# Minibinder mutants against a META domain-containing protein

The target was a META domain-containing protein from a Flavobacteriales bacterium.

Target sequence: MKTTSIALLLLITLTANKCVNKAGPDLAAMKEKKWVVETLNGLRPELPDGAERPWLKLAGDQLQGFGGCNSLMGSYVLDGEKLSFSGIGSTKKYCEGIQPTENAVKEMLGKVDSFKLDGDQLRLLGSGKELAALRGE

Starting binder sequence: EEEEERRERREYMERIMREFMEDLRENTKYYRRKIEKYKREGDHEGLRRAQREFRQFLREFMENFQKFLEYMRRSQ

Predicted starting complex, target first:
């Protein structure tokens, strides 16, 4: 009777100490690195020759970015495999031939809820769908 | 290492500030020209539309500029 109670308490404490830690090494590998957009919704963005490609950077606890025409700023939350962006701001300059790509980048950022990282390739996911694939520089 | 990151953050913020100032300058010039044109032509509907569009631009500019100021404050 007493030994059964002690064993149950030990099992409870052991299971309580086994917190599932889904925060792998991805945080360090993702932060402070320039992630250049290769695809949006599986397609390579069409950009004028010589145009700077869109990119994202997790700088400290904030998002830095470039949509192709306008710089982007905002916040992110990274928790395990979950990733979300918020407070996205930018100017509204018009750049001929770039606005569809920049609009797609901004729309993608609003939909991201998770990610997968494989070496220098970052895939941003939303609702089970790959929204963007980026390469680390 | 940390000096390089600080320099990069400063350069990034300066780039965004320049973009905001350019955006304000170009849109102010654009809407001033449109308003003067519609006044000369007596186009009252065009004038009201241009004024509404400029006010909308200014609201959106201030909203994004406030986000940028908060971003800068947090980056310090």
């Amino acid at each position: 009777m007493k030994t059964t109670s002690i064993a149950l308490l030990l099992l409870i404490t052991l299971t309580a100490n086994k917190c599932v830690n889904k925060a792998g090494p991805d945080l360090a590998a993702m932060k402070e690195k320039k992630w250049v957009v290769e695809t949006l919704n599986g397609l390579r963005p069409e950009l004028p020759d010589g145009a700077e490609r869109p990119w994202l950077k997790l700088a400290g606890d904030q998002l830095q970015g470039f949509g192709g025409c306008n710089s982007l700023m905002g916040s992110y939350v990274l928790d395990g495999e979950k990733l979300s962006f918020s407070g996205i701001g930018s100017t509204k300059k018009y750049c001929e031939g770039i606005q569809p790509t920049e609009n797609a980048v901004k729309e993608m950022l609003g939909k991201v809820d998770s990610f997968k990282l494989d070496g220098d390739q970052l895939r941003l996911l939303g609702s089970g769908k790959e929204l963007a694939a980026l390469r680390g520089e | 290492e940390e000096e390089e990151e600080r320099r990069e953050r400063r350069e990034y913020m300066e780039r965004i500030m320049r973009e905001f100032m350019e955006d304000l300058r170009e849109n102010t010039k654009y809407y001033r020209r449109k308003i003067e044109k519609y006044k000369r032509e007596g186009d009252h509907e065009g004038l009201r539309r241009a004024q509404r569009e400029f006010r909308q631009f200014l609201r959106e500019f201030m909203e994004n500029f406030q986000k940028f100021l908060e971003y800068m404050r947090r980056s310090q």

Nothing was measured in the lab: all structures and effects on binding are a model's predictions.

## 1. Phe61 to Trp

The Phe61 to Trp mutant was predicted to bind far better than the starting design. On the binder's second helix, Phe61 had made no steady target contact, whereas Trp61 packed on the target's loop residue Lys92. The larger ring probably reached the hydrocarbon part of the lysine. Elsewhere the binder gained packing on the target's Ala59, Gly89 and Ser90, while losing some on Trp55 and Met73. This mutant became the current lead.

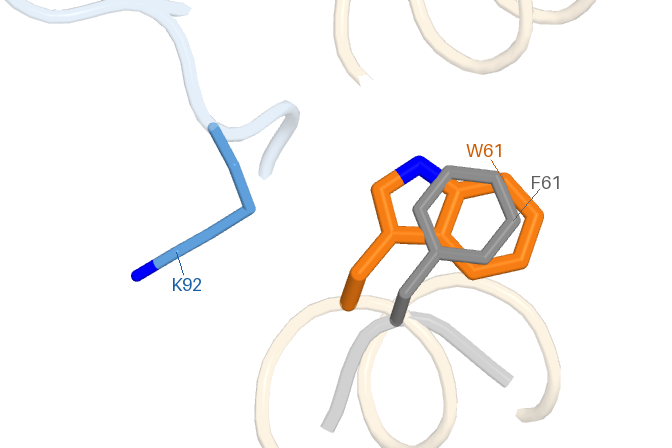
Phe61 to Trp beside the target's Lys92, with the old side chain gray, the new one orange and the target blue. Only one of the repeated predictions is pictured each time, with dashes for its possible hydrogen bonds; only those that persist from model to model count as bonds in the text.

## 2. Glu22 to Arg

Glu22 to Arg was examined next, and it enhanced predicted binding. Neither side chain at this first-helix position held a target contact, but the binder's neighboring Asp23 gained a hydrogen bond to the backbone of the target's Lys93. The benefit may therefore have been indirect. Arg22 joined the current lead.

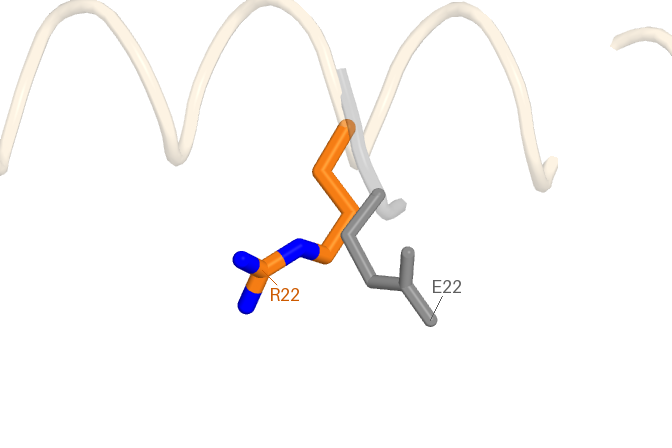
Glu22 to Arg, with no target residue near enough to draw.

## 3. Glu5 to Tyr

With Glu5 to Tyr introduced, predicted affinity held steady. Early in the first helix, Glu5 had rested against the target's Glu32, bringing like charges together. Tyr5 kept the contact without the charge, suggesting that the repulsion had cost little. The mutation was not kept.

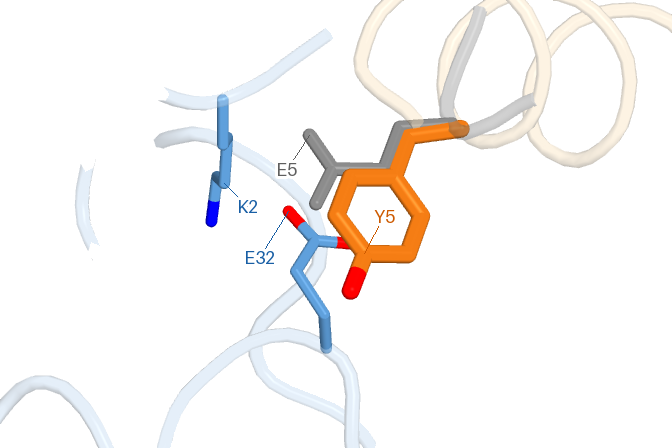
Glu5 to Tyr near the target's Lys2 and Glu32, with the old binder overlaid on the new pose.

## 4. Ile16 to Tyr and Glu60 to Trp

The mutant combining Ile16 to Tyr and Glu60 to Trp was predicted to bind far worse. Ile16 had packed on the target's Ser71. Tyr16 spread across Ser71, Leu72, Met73, Ser90 and Thr91 and hydrogen-bonded to the Ser90 backbone. Trp60 replaced a salt bridge to the target's Lys92 with packing along Ser90 to Lys92.

However, the binder's Phe20 lost the target's Met73, and Asp23 lost its hold on Lys93. The added bulk may have displaced these contacts, though neither mutation could be blamed individually. Both were dropped.

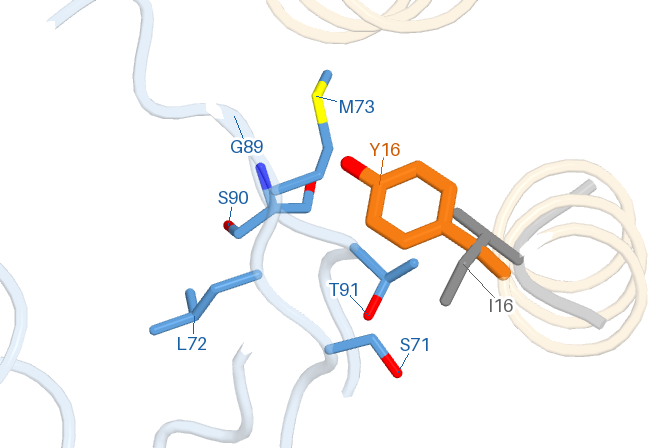
Ile16 to Tyr among the target's Ser71 to Met73 and Gly89 to Thr91.

## 5. Arg9 to Tyr and Tyr12 to Trp

Arg9 to Tyr and Tyr12 to Trp, tested together on the first helix, diminished predicted binding. Arg9 had packed on the target's Ala59, which Tyr9 only grazed. Trp12 kept the packing on the target's Gln64 and added Met73, but lacked the hydroxyl with which Tyr12 had bonded to the backbone of Gly65 and Leu72. The binder's Tyr71 also lost a backbone hydrogen bond with the target's Gln62. Either mutation could have been responsible, and the current lead stood.

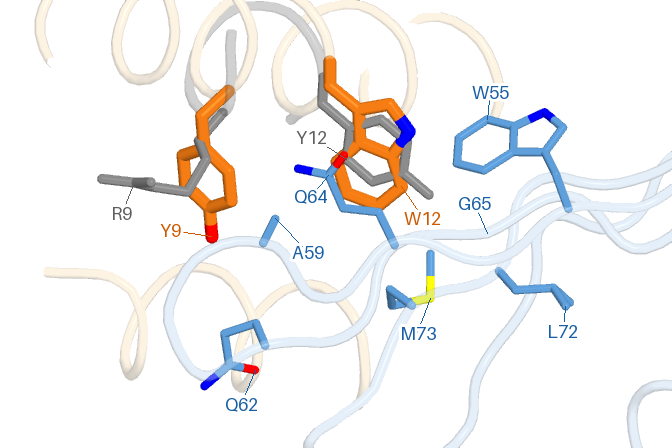
Arg9 to Tyr and Tyr12 to Trp near the target's Trp55, Ala59, Gln62, Gln64 and Met73.

## 6. Tyr71 to Gln

With Tyr71 changed to Gln, predicted affinity fell. On the second helix, Tyr71 had lain across the target's strand residues Gln62, Met73 and Gly74. Gln71 retained Gln62 and hydrogen-bonded to the Gly74 backbone, but no longer packed on Met73 or Gly74. Several other contacts vanished, including the salt bridge from the binder's Glu8 to the target's Lys57. A flat ring probably covered this surface better than a flexible amide, and Tyr71 stayed.

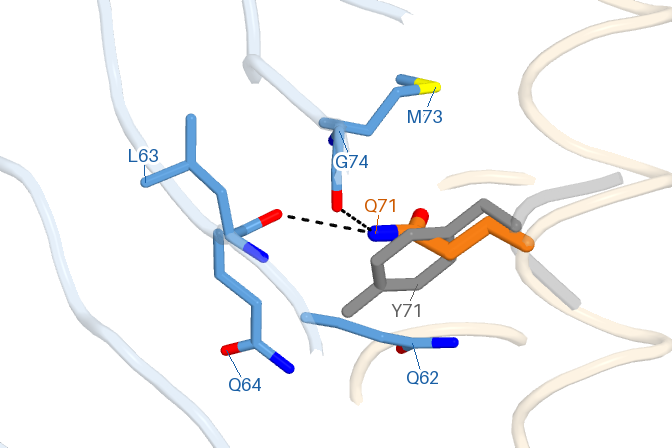
Tyr71 to Gln against the target's Gln62 to Gln64, Met73 and Gly74.

## 7. Tyr12 to Trp and Asn64 to Asp

For the mutant with Tyr12 to Trp and Asn64 to Asp, the modelled interface bound better. Trp12 traded the tyrosine's hydrogen bonds for packing across the target's Gln64, Leu72 and Met73. On the second helix, Asp64 kept the asparagine's hydrogen bond to the target's Ser90 backbone, packed on Gly89 and Lys92, and formed a salt bridge with Lys92.

The binder's Glu60 and Glu8 lost their salt bridges, while Tyr71 gained a hydrogen bond to the target's Leu63 backbone. An acid at position 64 plausibly suited the nearby lysine, but the two mutations' effects were not separated. Both entered the current lead.

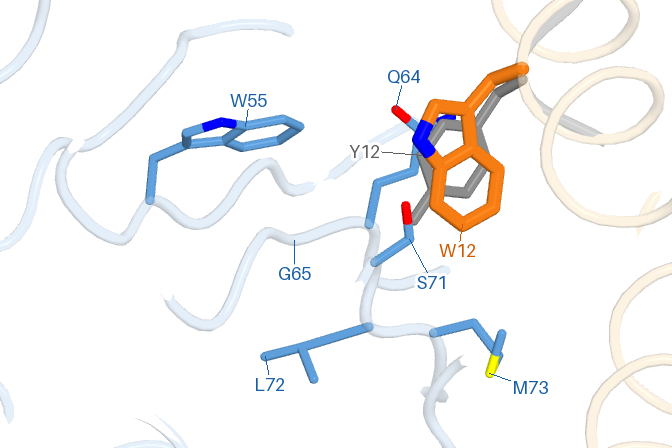
Tyr12 to Trp near the target's Trp55, Gln64, Leu72 and Met73, with the old binder overlaid on the new pose.

## 8. Lys67 to Tyr

The Lys67 to Tyr mutation diminished predicted binding. Lys67 had reached from the second helix to hydrogen-bond with the backbone of the target's Ile88. Tyr67 merely brushed Gly87 and Gly89 in that loop, and the binder's Phe20 lost its packing on the target's Ser90. A flexible amine seemed better suited to the exposed backbone than a rigid ring, and Lys67 was retained.

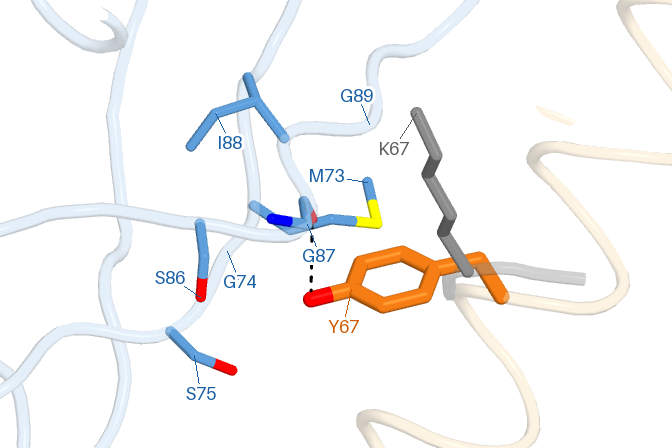
Lys67 to Tyr beside the target's Met73 to Ser75 and Ser86 to Gly89.

## 9. Arg74 to Asn

With Arg74 to Asn in place, expected affinity was about the same. Near the end of the second helix, Arg74 had only skimmed the target's Gln62 and Ser75, and Asn74 skimmed Gln62 alone. There was apparently little to lose, and the current lead was unchanged.

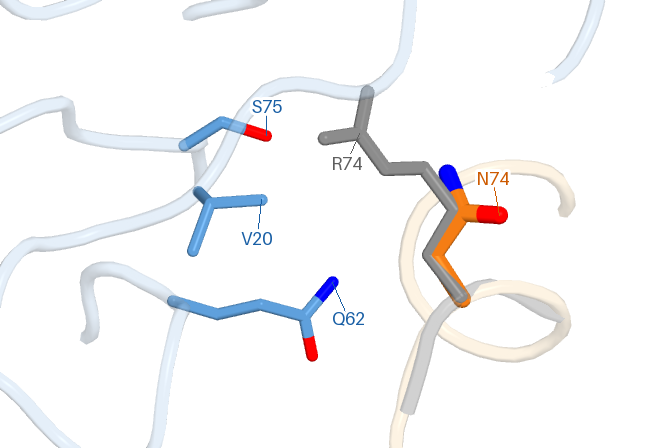
Arg74 to Asn near the target's Val20, Gln62 and Ser75.

## 10. Arg9 to Tyr and Tyr71 to Phe

The mutant pairing Arg9 to Tyr with Tyr71 to Phe was predicted to bind worse. In the current lead, Arg9 formed a salt bridge with the target's Glu32 and packed on Ala59 and Gly60. Tyr9 gave these up for a faint touch on Gln64. Phe71 preserved the ring's packing but lost the hydrogen bonds with the target's Gln62 and Leu63. Polar contacts lost at either site could explain the decline, and neither mutation was kept.

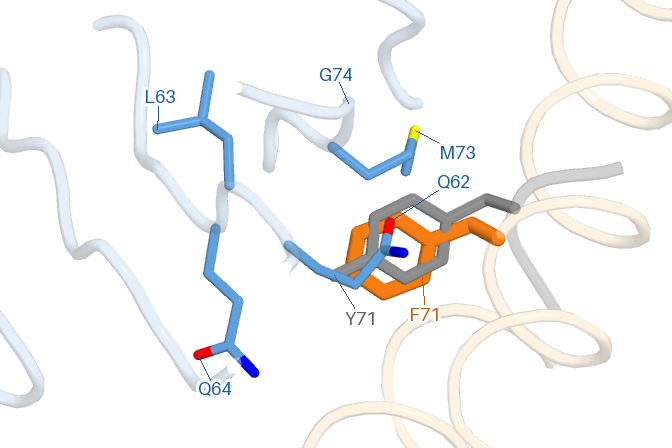
Tyr71 to Phe against the target's Gln62 to Gln64, Met73 and Gly74.

## 11. Glu60 to Gln

Glu60 to Gln left predicted binding essentially unaffected. Both side chains made only glancing contact with the target's Lys92. With the binder's Asp64 now supplying that salt bridge, the charge at position 60 appeared dispensable. The mutation was not adopted.

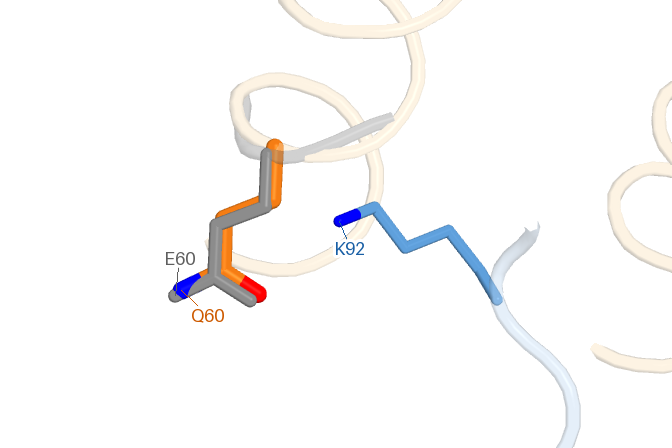
Glu60 to Gln beside the target's Lys92.

## 12. Glu5 to Gln

With Glu5 to Gln introduced, computed affinity held steady. Gln5 still packed on the target's Glu32 and removed the like-charge pairing. As with tyrosine, neutralizing this position brought no clear benefit, so Glu5 remained.

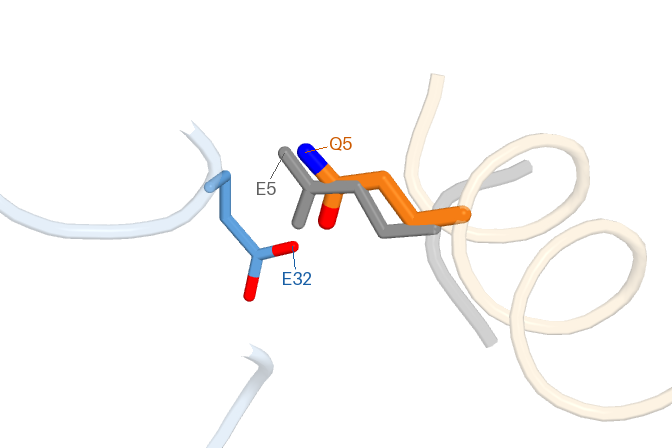
Glu5 to Gln beside the target's Glu32.

## 13. Met21 to Leu

The Met21 to Leu mutant was predicted to bind no differently. Neither residue at this first-helix position made steady target contact, so the conservative hydrophobic swap probably went unfelt at the interface. It was not carried forward.

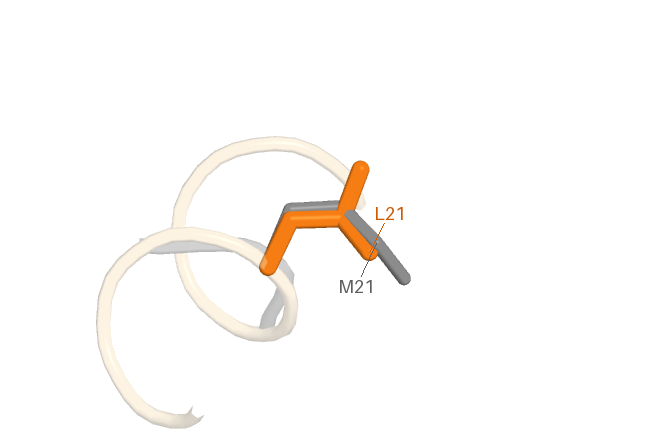
Met21 to Leu, with no target residue within drawing distance.

## 14. Arg9 to Tyr and Ser75 to Thr

Arg9 to Tyr was examined alongside Ser75 to Thr, and the pair diminished predicted binding. Tyr9 again forfeited the arginine's salt bridge and packing. At the end of the second helix, Thr75 packed on the target's Gln62 where Ser75 had hydrogen-bonded to it. The binder's Trp12 also left the target's Leu72 and Met73 for Trp55.

Every mutant containing Tyr9 had fared worse, which cast suspicion on it, although it was never tested alone. The current lead stood.

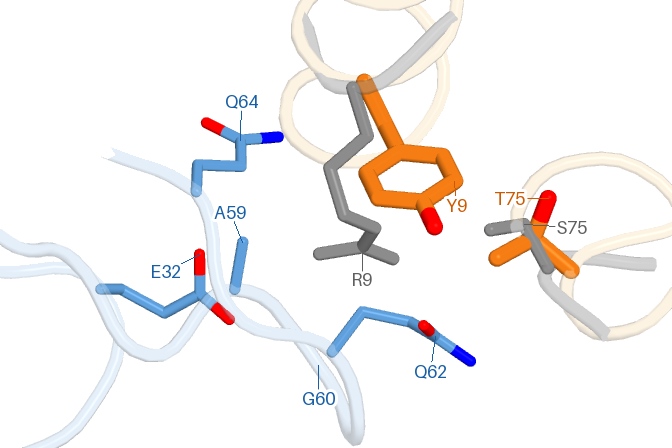
Arg9 to Tyr and Ser75 to Thr near the target's Glu32, Ala59, Gly60, Gln62 and Gln64.

## 15. Glu19 to Asp

With Glu19 shortened to Asp, predicted affinity stayed level. This first-helix residue lost its hydrogen bond to the target's Ser71 but still packed on Thr91, suggesting that the bond contributed little. Glu19 was kept.

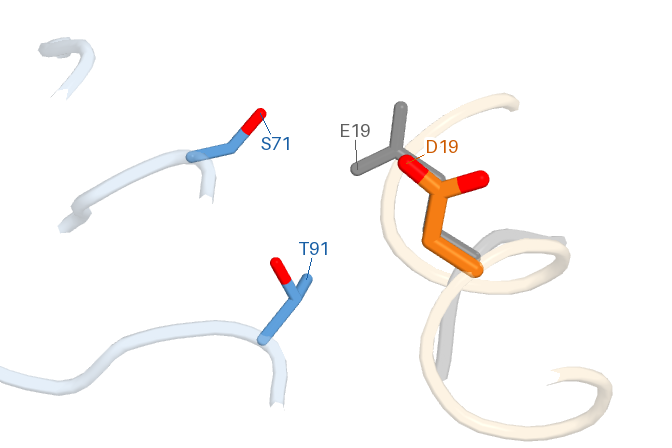
Glu19 to Asp beside the target's Ser71 and Thr91.

## 16. Trp12 to Phe

For the Trp12 to Phe mutant, the modelled interface bound about as well as the current lead's. Phe12 packed on the target's Gln64 but no longer on Leu72 or Met73. The binder's Ile16 gained the target's Thr91, while Tyr71 lost its bond to Leu63. The extra reach of tryptophan thus seemed unnecessary, but Trp12 stayed.

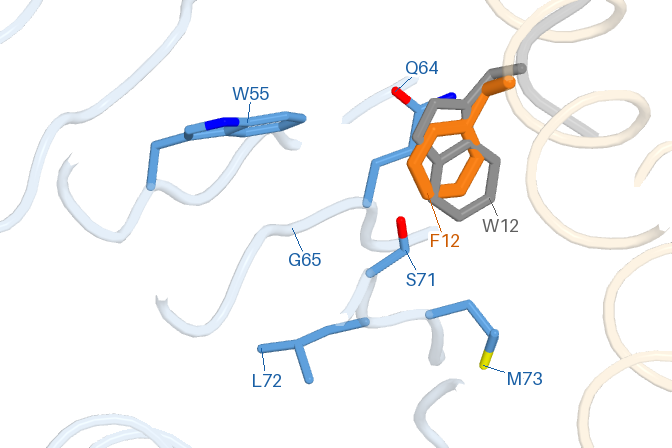
Trp12 to Phe near the target's Trp55, Gln64, Leu72 and Met73.

## The final design

The best design was mutant 7, carrying Tyr12 to Trp, Glu22 to Arg, Phe61 to Trp and Asn64 to Asp. It was predicted to bind far better than the starting design, with a confidently modelled interface.

Final sequence: EEEEERRERREWMERIMREFMRDLRENTKYYRRKIEKYKREGDHEGLRRAQREFRQFLREWMEDFQKFLEYMRRSQ

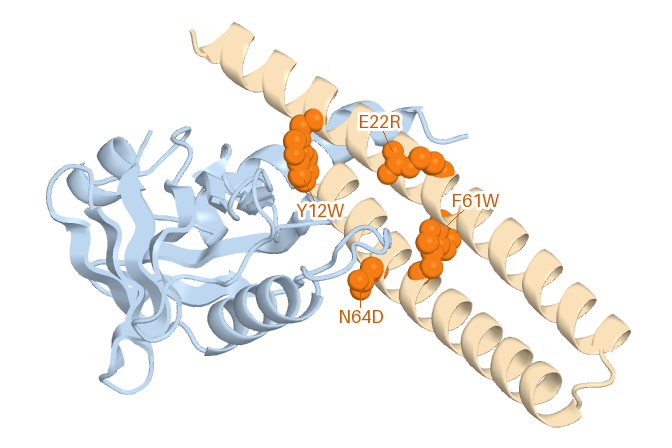
The final complex, with the target pale blue, the binder pale orange and the mutated side chains as orange spheres.

## What the predictions favor

At the target's Gly87 to Lys93 loop, the predictions favored a large aromatic at binder position 61, packed on Lys92, and a flexible hydrogen-bond donor such as lysine at 67. The best design also engaged this loop through Asp23 and Asp64, though the latter was never tested alone. Arginine was preferred over glutamate at 22 despite making no steady contact.

Over the target's strands around Gln62, Gln64 and Met73, the predictions favored aromatic cover: tyrosine at binder position 71 and a ring at 12, where Trp and Phe performed alike. The binder's Phe20 and Phe68 also packed on the target's Met73 but were never varied. Arg9, paired with the target's Glu32, appeared worth keeping.

The predictions argued against glutamine at binder position 71, tyrosine at 67, bulky rings at 16 and 60 together, and the combinations containing Tyr9. Substitutions at 5, 19, 21 and 74, and Gln at 60, made little predicted difference.